The binder, an antibody Fv, covers a helical surface of a bacterial ferredoxin, where acidic and basic side chains lie close together.

Target sequence: MSDHNMNECIDNCIKCAVVCVETVKHCLTKGGQHASPEHIGLLQTCADICTVSANAMLRGIEGHKVTCGACAEICRQCAEACERMGDDEAMRRCAEACRRCAESCAQMASM

Starting design: VH: QVQLVQSGPEVKKPGTSMKISCKASGFTFSKYAIQWVRQARGQRLEWIGWINAGSGETNYAQKFQERVTITRDMSTSTAYMELSSLRSEDTAVYYCAARQVKRYFLAYWGQGTLVTVSS VL: DIQMTQSPSSLSASVGDRVTITCRASQSIEYAVNWYQQKPGRAPKLLIYAADFLHSGVPSRFSGSGSGTDFTLTISSLQPEDFATYYCQQYESTPWTFGQGTKLEIK

The predicted pose of the binder on its target:
Amino acid sequence: MSDHNMNECIDNCIKCAVVCVETVKHCLTKGGQHASPEHIGLLQTCADICTVSANAMLRGIEGHKVTCGACAEICRQCAEACERMGDDEAMRRCAEACRRCAESCAQMASM
Amino acid sequence: QVQLVQSGPEVKKPGTSMKISCKASGFTFSKYAIQWVRQARGQRLEWIGWINAGSGETNYAQKFQERVTITRDMSTSTAYMELSSLRSEDTAVYYCAARQVKRYFLAYWGQGTLVTVSS
Amino acid sequence: DIQMTQSPSSLSASVGDRVTITCRASQSIEYAVNWYQQKPGRAPKLLIYAADFLHSGVPSRFSGSGSGTDFTLTISSLQPEDFATYYCQQYESTPWTFGQGTKLEIK
């Protein structure tokens, strides 16, 4: 319930958004299942919801609990998708960013 | 709180074996891998291998493959590393460290066990 | 085996200085590098993982960057407790390997 926890969540969301954007580029370059519309769309949606979540927390609105909840769930799905794409380090890195963000967003949503 | 507590220092003669324990607490043991790393005085860290505590699967550095055995006991949440045919070059501080199986960073470390091999 | 070469091997700096330590892998490892701090007689402490993720509880003055073969650890404003030896470590393939270390000393 300190500003430290919210600041950490904001940082995780920003990091996750950046990593998801980088991961889209990687996946489009790699092709195949990595570049499927479903996977690319999920990565892009994850980047968007992370940005919205970070901004809602920065703005201090009560609505951030709703966006953090959505962010937590989308990041969870994105992490699972990245893990299914094999043992590519870019995929593991994206999964890590998404799981880290999902955990902190879930905490913020339940407060 | 997460803890890894290692067994105490050992002094060994060349040609013998040593076995170090690493007792874990504060996390679900079966979801972690226990890794072993050593450091001789003034030298870099050297990776020995790991065990998946849940599955029992091991992975050893080729350098140690013929001499090292890593095991675990699920009932006591304890990992063990045994190194046989000891040489003076094996004198080092031996660390256990833990990571979640799907994460590749060593967040939790034991206190270290000094093993001295001397004739 | 993937070799990790750190630069410099040692350096002297003052409290408040910005410090940069580099690590080069002998082949591309994408983002598969961790950074550790070690003080004499102590176990290593994780600082940075996957090239640039700050480990929980590590001060924000620590940051990592890089991908492929060239990686950097930066301390933006040195504190007295930061004088230690720093190691990079790759996990792209086994055996996991560490750099030779960079000893950071007070000037």
């Amino acid at each position: 319930m300190s500003d430290h926890n919210m600041n950490e969540c904001i940082d995780n969301c920003i990091k996750c958004a950046v990593v998801c954007v980088e991961t889209v580029k990687h996946c489009l370059t790699k092709g195949g299942q990595h570049a499927s519309p479903e996977h690319i769309g999920l990565l892009q949606t994850c980047a968007d919801i992370c940005t919205v979540s970070a901004n809602a927390m920065l703005r201090g609105i009560e609505g951030h609990k709703v966006t953090c909840g959505a962010c937590a769930e989308i990041c969870r799905q994105c992490a699972e998708a990245c893990e299914r794409m094999g043992d590519d380090e870019a995929m593991r890195r994206c999964a890590e960013a998404c799981r880290r963000c999902a955990e902190s967003c879930a905490q913020m949503a339940s407060m | 709180q997460v803890q890894l507590v290692q067994s105490g220092p050992e002094v060994k003669k060349p040609g013998t074996s040593m076995k170090i324990s690493c007792k874990a607490s504060g996390f679900t043991f079966s979801k972690y891998a226990i890794q072993w790393v050593r450091q001789a005085r003034g030298q870099r860290l050297e990776w020995i291998g790991w065990i998946n505590a849940g599955s029992g699967e091991t992975n050893y550095a080729q350098k140690f493959q013929e001499r090292v055995t890593i095991t675990r006991d699920m009932s006591t949440s304890t990992a063990y590393m045994e190194l046989s045919s000891l040489r003076s070059e094996d004198t080092a501080v031996y660390y256990c460290a833990a990571r979640q199986v799907k994460r590749y960073f060593l967040a939790y470390w034991g206190q270290g066990t000094l093993v001295t091999v001397s004739s | 085996d993937i070799q990790m070469t750190q630069s410099p091997s040692s350096l002297s700096a003052s409290v408040g200085d910005r410090v940069t330590i580099t690590c080069r892998a002998s082949q591309s490892i994408e983002y598969a590098v961790n950074w550790y701090q070690q003080k004499p007689g102590r176990a290593p402490k994780l600082l940075i993982y996957a090239a640039d993720f700050l480990h929980s509880g590590v001060p924000s003055r620590f940051s990592g960057s890089g991908s492929g073969t060239d990686f950097t650890l930066t301390i933006s404003s040195l504190q007295p407790e930061d004088f230690a030896t720093y190691y990079c470590q790759q996990y792209e393939s086994t055996p996991w390997t560490f750099g030779q270390g960079t000893k950071l000393e007070i000037k």

Every structure and outcome here is computed rather than measured. Binder residues are marked VH or VL, and numbering is sequential along each chain.

Is binding to the target diminished in the VH R103N variant?

Prediction: No, it is about the same, and the running best stays as it is. VH Arg103, in CDR-H3, forms a salt bridge with target Glu96, which asparagine only grazes. VL Ala50 meanwhile gains packing against target Arg93, perhaps offsetting the loss.

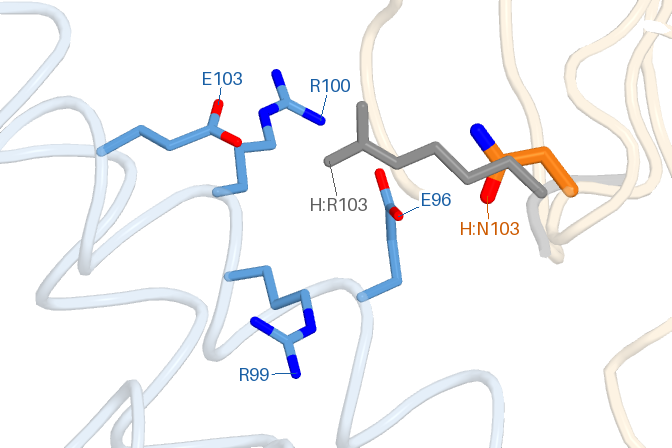
VH R103N near target Glu96, Arg100 and Glu103, with the old side chain gray, the new one orange and target residues blue. The close-ups each come from a single predicted structure, whose polar contacts are dashed; the text counts only contacts that most of the models share.

Would you expect VH R103G with VL Y31F/Y91D to help this binder engage the target?

Prediction: No, it should hinder engagement, and the edits are dropped. Glycine gives up the salt bridge to target Glu96, and VL Asp91 loses the tyrosine's hydrogen bond and packing with target Glu89. VL Phe31 still rests against target Arg93. VH Tyr104 picks up contacts with target Glu89, but VL Glu92 now brings a like charge near it. Lost contacts and crowded acids may both contribute.

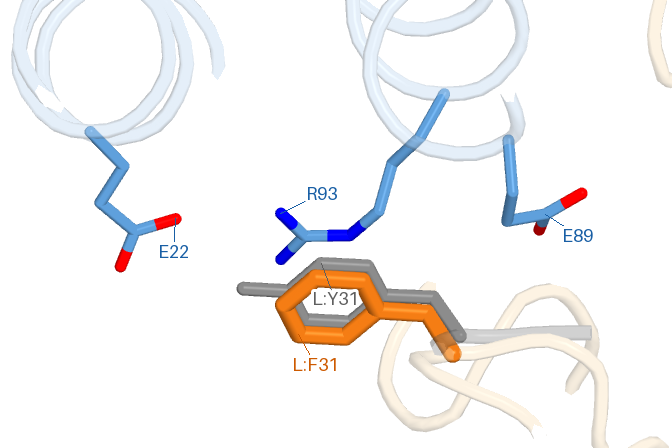
VL Y31F near target Glu22, Glu89 and Arg93.

If the running best acquires VL Y49K, which direction would binding move?

Prediction: Sharply downward, most likely, so tyrosine stays. Framework residue VL Tyr49 lies against target Glu96 and hydrogen-bonds to both it and target Arg100. The lysine variant cannot be placed reliably on the target. Its positive charge may be unwelcome beside that arginine.

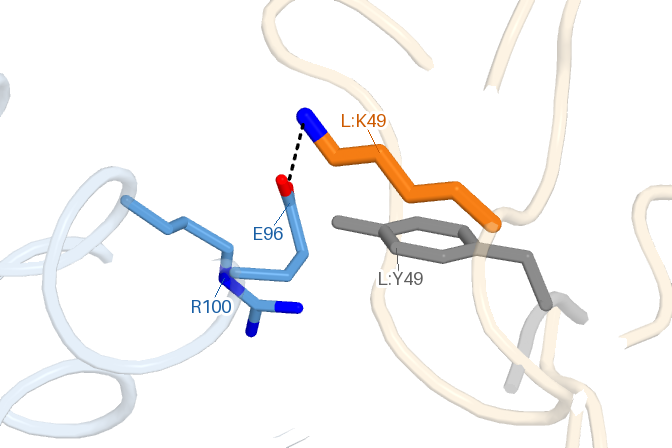
VL Y49K near target Glu96 and Arg100.

Is binding diminished in the VL F53W variant?

Prediction: Yes, greatly, and the edit is set aside. VL Phe53, in CDR-L2, nestles among target Lys15, Arg93, Glu96, Ala97 and Arg100, where the hydrocarbon stems of charged side chains can cradle a nonpolar ring. Tryptophan leaves the docking uncertain, possibly because its larger ring does not fit.

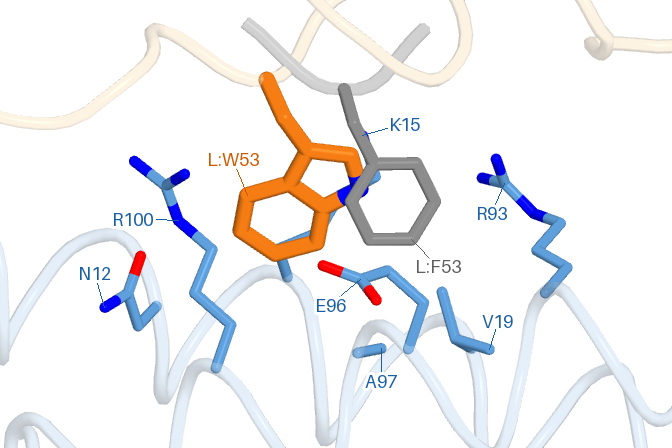
VL F53W among target Lys15, Val19, Arg93, Glu96, Ala97 and Arg100.

Would you expect VL S56R to help engagement?

Prediction: No, engagement seems unaffected, and serine stays. VL Ser56 only brushes target Glu8, whereas arginine reaches it with a salt bridge. An ion pair at the rim may gain little over the same charges surrounded by water.

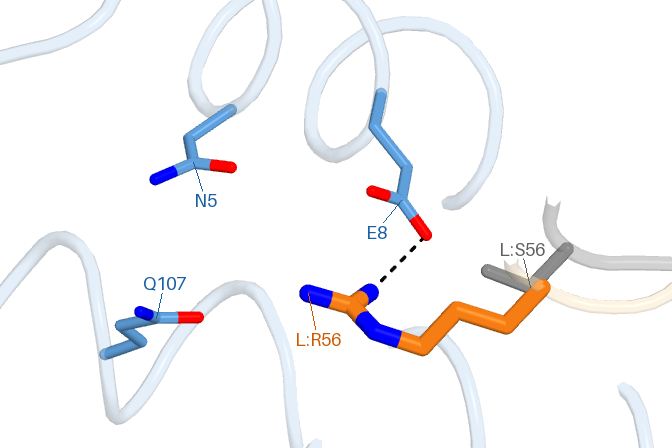
VL S56R near target Asn5, Glu8 and Gln107.

Suppose the running best acquires VL Y31H/H55Q/E92D. Which way would binding move?

Prediction: Upward, most likely, and this becomes the running best. VL His31 packs against target Arg93 as the tyrosine does, while VL positions 55 and 92 have no lasting target contact before or after. Elsewhere, VH Tyr104 gains a hydrogen bond to target Asp87. The benefit may be indirect, and no single edit can be credited.

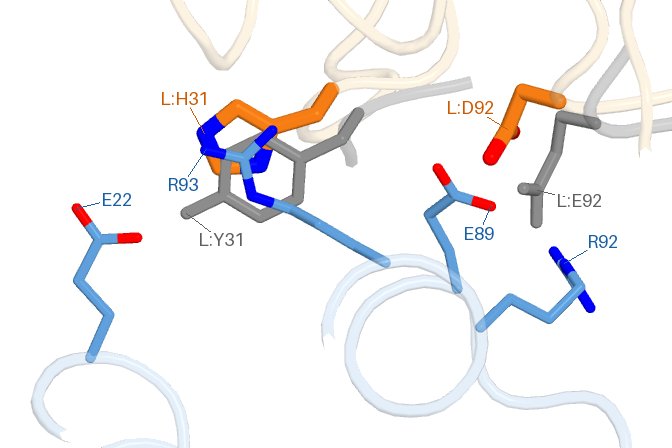
VL Y31H/E92D near target Glu89, Arg92 and Arg93.

Is binding diminished in the variant with VH F105V and VL D52E/F53V?

Prediction: Yes, severely, and none of the edits is kept. In the running best, VL Asp52 forms salt bridges with target Lys15 and Arg93, VL Phe53 packs alongside, and VH Phe105 has no consistent target contact. The variant has no dependable binding mode. A longer acid could misalign the bridges, and valine could underfill the ring's site, but these effects are not separated.

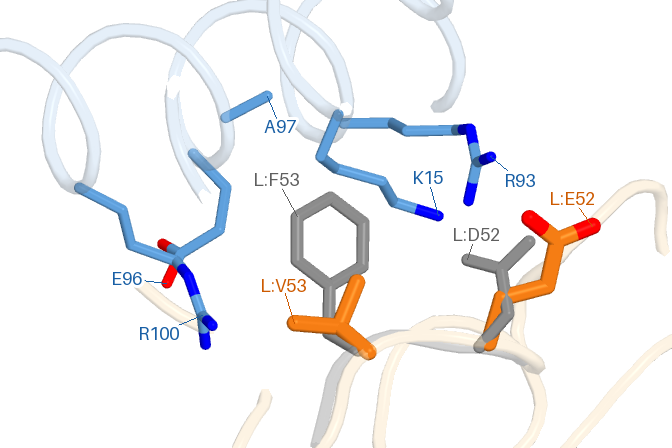
VL D52E/F53V, overlaid on the earlier pose, near target Lys15, Arg93, Ala97 and Arg100.

Would you expect VH R103V with VL Y49I/D52T to help the binder engage?

Prediction: No, it should hinder engagement badly, so the running best stands. The edits remove the groups that bond to target Glu96, Arg100, Lys15 and Arg93, and no convincing complex emerges. Uncharged, branched side chains probably cannot replace so much polar pairing at once.

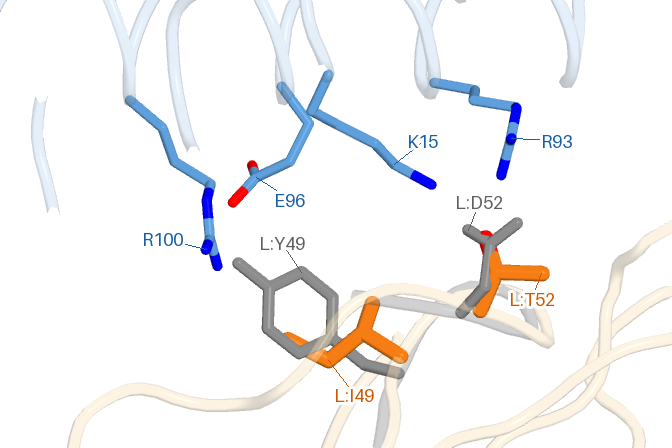
VL Y49I/D52T, overlaid on the earlier pose, near target Lys15, Arg93, Glu96 and Arg100.

If the running best takes on VL Y49N/D52L/F53N, where would binding go?

Prediction: Far downward, most likely, and the edits are discarded. The variant's placement is unresolved. Leucine cannot keep the salt bridges to target Lys15 and Arg93, and small polar amides replace both rings that lie against target Glu96. Any of these changes could contribute.

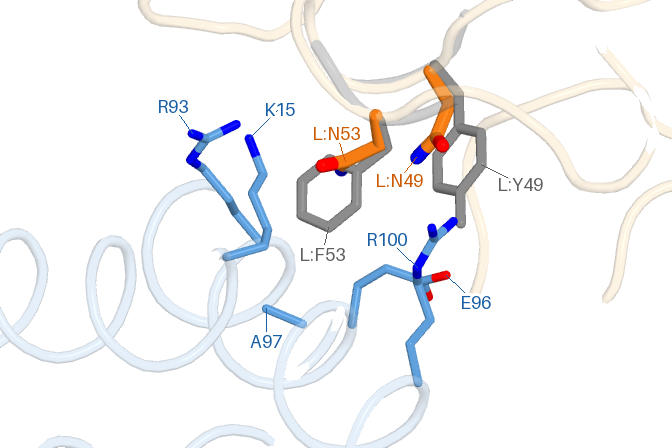
VL Y49N/F53N, overlaid on the earlier pose, near target Arg93, Glu96, Ala97 and Arg100.

Is binding diminished in the VL Y49S variant?

Prediction: No, it is enhanced, and the edit joins the running best. Serine loses the tyrosine's bonds to target Glu96 and Arg100 and makes no stable contact of its own. However, VH Lys102 gains packing and a salt bridge with target Glu83, and VH Arg103 adds a bridge to target Glu103. A small, neutral side chain may let CDR-H3 settle more favorably, so even a residue with good contacts can be worth replacing.

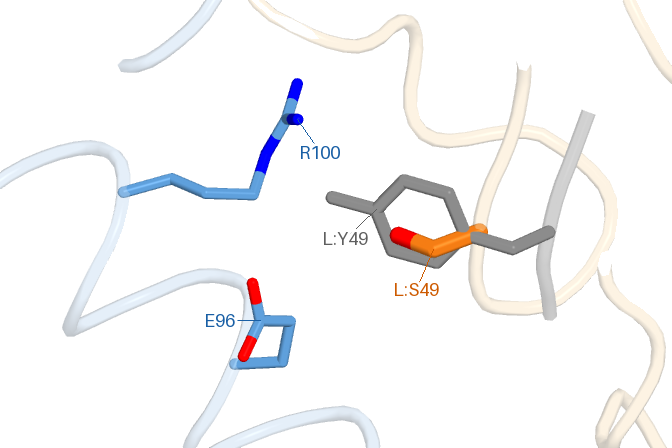
VL Y49S near target Glu96 and Arg100.

Would you expect VL F53Y to help engagement?

Prediction: No, it should be a major hindrance, and phenylalanine stays. VL Phe53 now touches target Val19 as well as its earlier partners. With tyrosine, the binder finds no clear orientation. As with tryptophan, the site may be too snug for extra atoms, and burying a hydroxyl could add a cost.

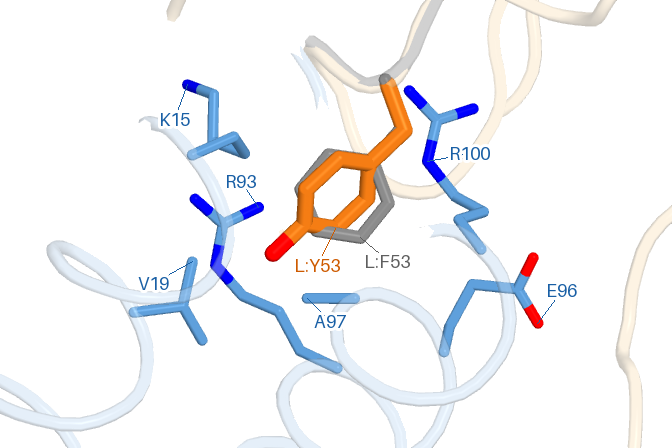
VL F53Y, overlaid on the earlier pose, among target Lys15, Val19, Arg93, Ala97 and Arg100.

Were the running best to acquire VH R103A and VL A32D/L54E, which way would binding move?

Prediction: Steeply downward, most likely, so the edits are left behind. No trustworthy arrangement appears. Alanine cannot keep the bridges to target Glu96 and Glu103, and aspartate puts an acid where VL Ala32 meets target Glu89, inviting repulsion. VL Leu54 bonds to target Arg100 through its backbone, so the effect of that edit is harder to infer.

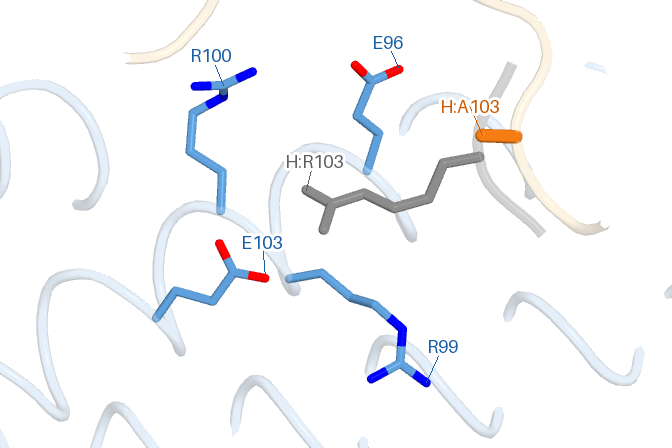
VH R103A near target Glu96, Arg99, Arg100 and Glu103.

Is binding diminished in the variant with VH K102N/Y104V and VL D52T?

Prediction: Yes, heavily, and the running best is unchanged. The edits remove the VH lysine paired with target Glu83, the VH ring against target Arg92, and the VL acid bridging target Lys15 and Arg93. The resulting complex is too uncertain to read. VL D52T again accompanies a large drop, but not in isolation.

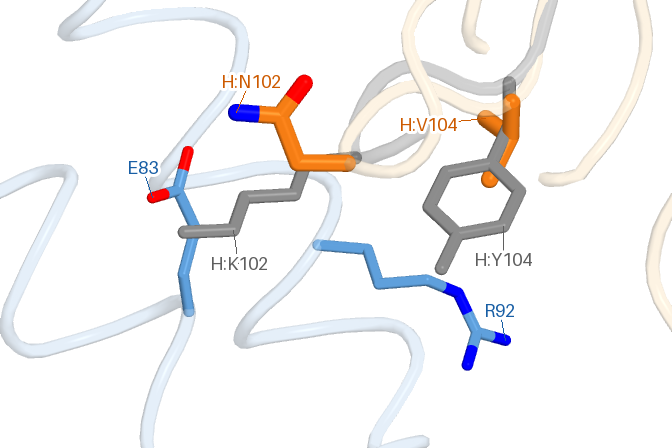
VH K102N/Y104V, overlaid on the earlier pose, near target Glu83 and Arg92.

Would you expect VL H31E to help this binder engage the target?

Prediction: No, it should hinder engagement greatly, and histidine stays. VL His31, in CDR-L1, leans on target Arg93. Glutamate might seem a natural partner for arginine, yet the variant has no settled position. Tyrosine, phenylalanine and histidine all pack here, suggesting that a ring suits the spot, while nearby target Glu89 may repel an acid.

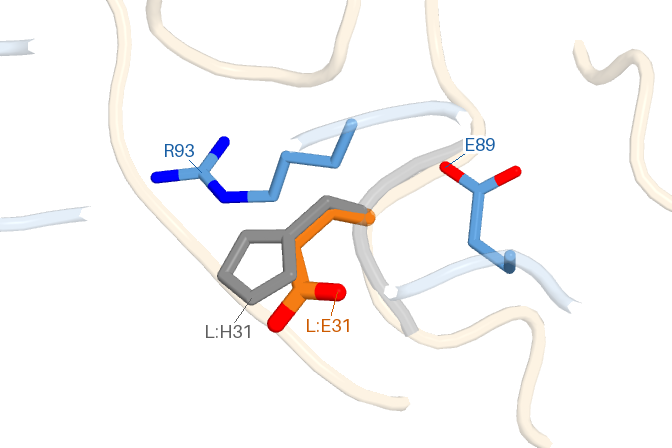
VL H31E, overlaid on the earlier pose, near target Glu89 and Arg93.

If the running best acquires VH A33V/A107L and VL E30Q, which direction would binding move?

Prediction: Upward, most likely, and all three edits are carried forward. VL Gln30 keeps the glutamate's packing against target Glu89 without its negative charge, which may ease repulsion. Neither VH position holds a target contact before or after, and VH Lys102 loses its salt bridge to target Glu83. The contacts do not establish which edit brings the gain.

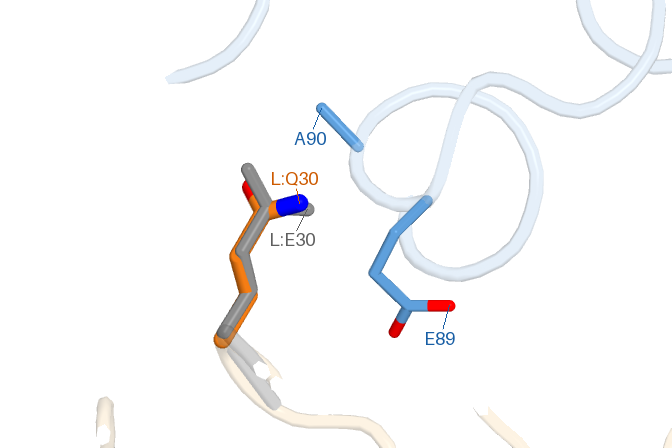
VL E30Q near target Glu89 and Ala90.

Is binding diminished in the VL A32H variant?

Prediction: Yes, by a wide margin, so alanine stays. VL Ala32 now only skims target Glu89, and the histidine variant cannot be docked with any assurance. Light contact need not mean spare room, and the ring may crowd the interface or neighboring loops.

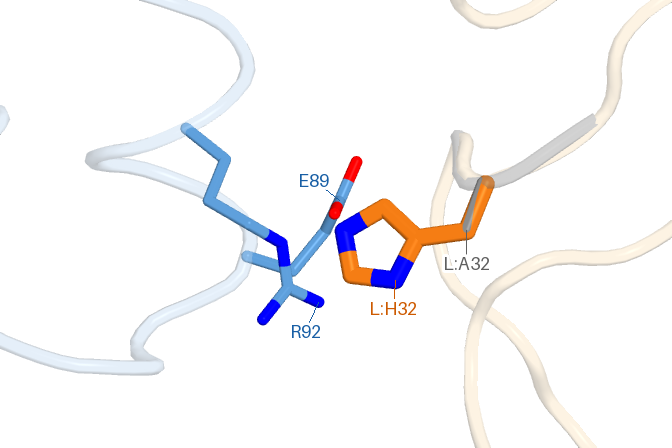
VL A32H, overlaid on the earlier pose, near target Glu89 and Arg92.

The overall best design carries VH A33V/A107L and VL E30Q/Y31H/Y49S/H55Q/E92D. It is predicted to bind far better than the start, with a confidently modelled interface.

Final design: VH: QVQLVQSGPEVKKPGTSMKISCKASGFTFSKYVIQWVRQARGQRLEWIGWINAGSGETNYAQKFQERVTITRDMSTSTAYMELSSLRSEDTAVYYCAARQVKRYFLLYWGQGTLVTVSS VL: DIQMTQSPSSLSASVGDRVTITCRASQSIQHAVNWYQQKPGRAPKLLISAADFLQSGVPSRFSGSGSGTDFTLTISSLQPEDFATYYCQQYDSTPWTFGQGTKLEIK

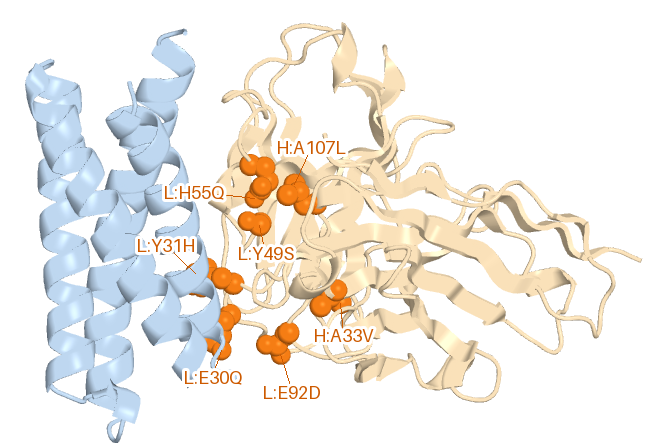
The final complex, with the target pale blue, the binder pale orange and side chains that differ from the start as orange spheres.

Against this target, the predictions favor an interface centered on CDR-L2. They prefer phenylalanine at VL 53, against target Val19, Ala97 and the surrounding charged side chains. Aspartate at VL 52 pairs with target Lys15 and Arg93, though it is tested only in combinations, and backbone hydrogen bonds link VL Ala50 and Leu54 to target Arg93 and Arg100. CDR-H3 adds rings at VH 104 and 105 against target Arg92 and Glu96, and basic residues at VH 102 and 103 facing target acids, although not every salt bridge appears necessary.

Around this core, the predictions favor a ring at VL 31, small neutral side chains at VL 32 and 49, and possibly a neutral amide at VL 30. They argue against enlarging VL Phe53, placing lysine at VL 49, adding bulk at VL 32, or bringing acids close to target Glu89.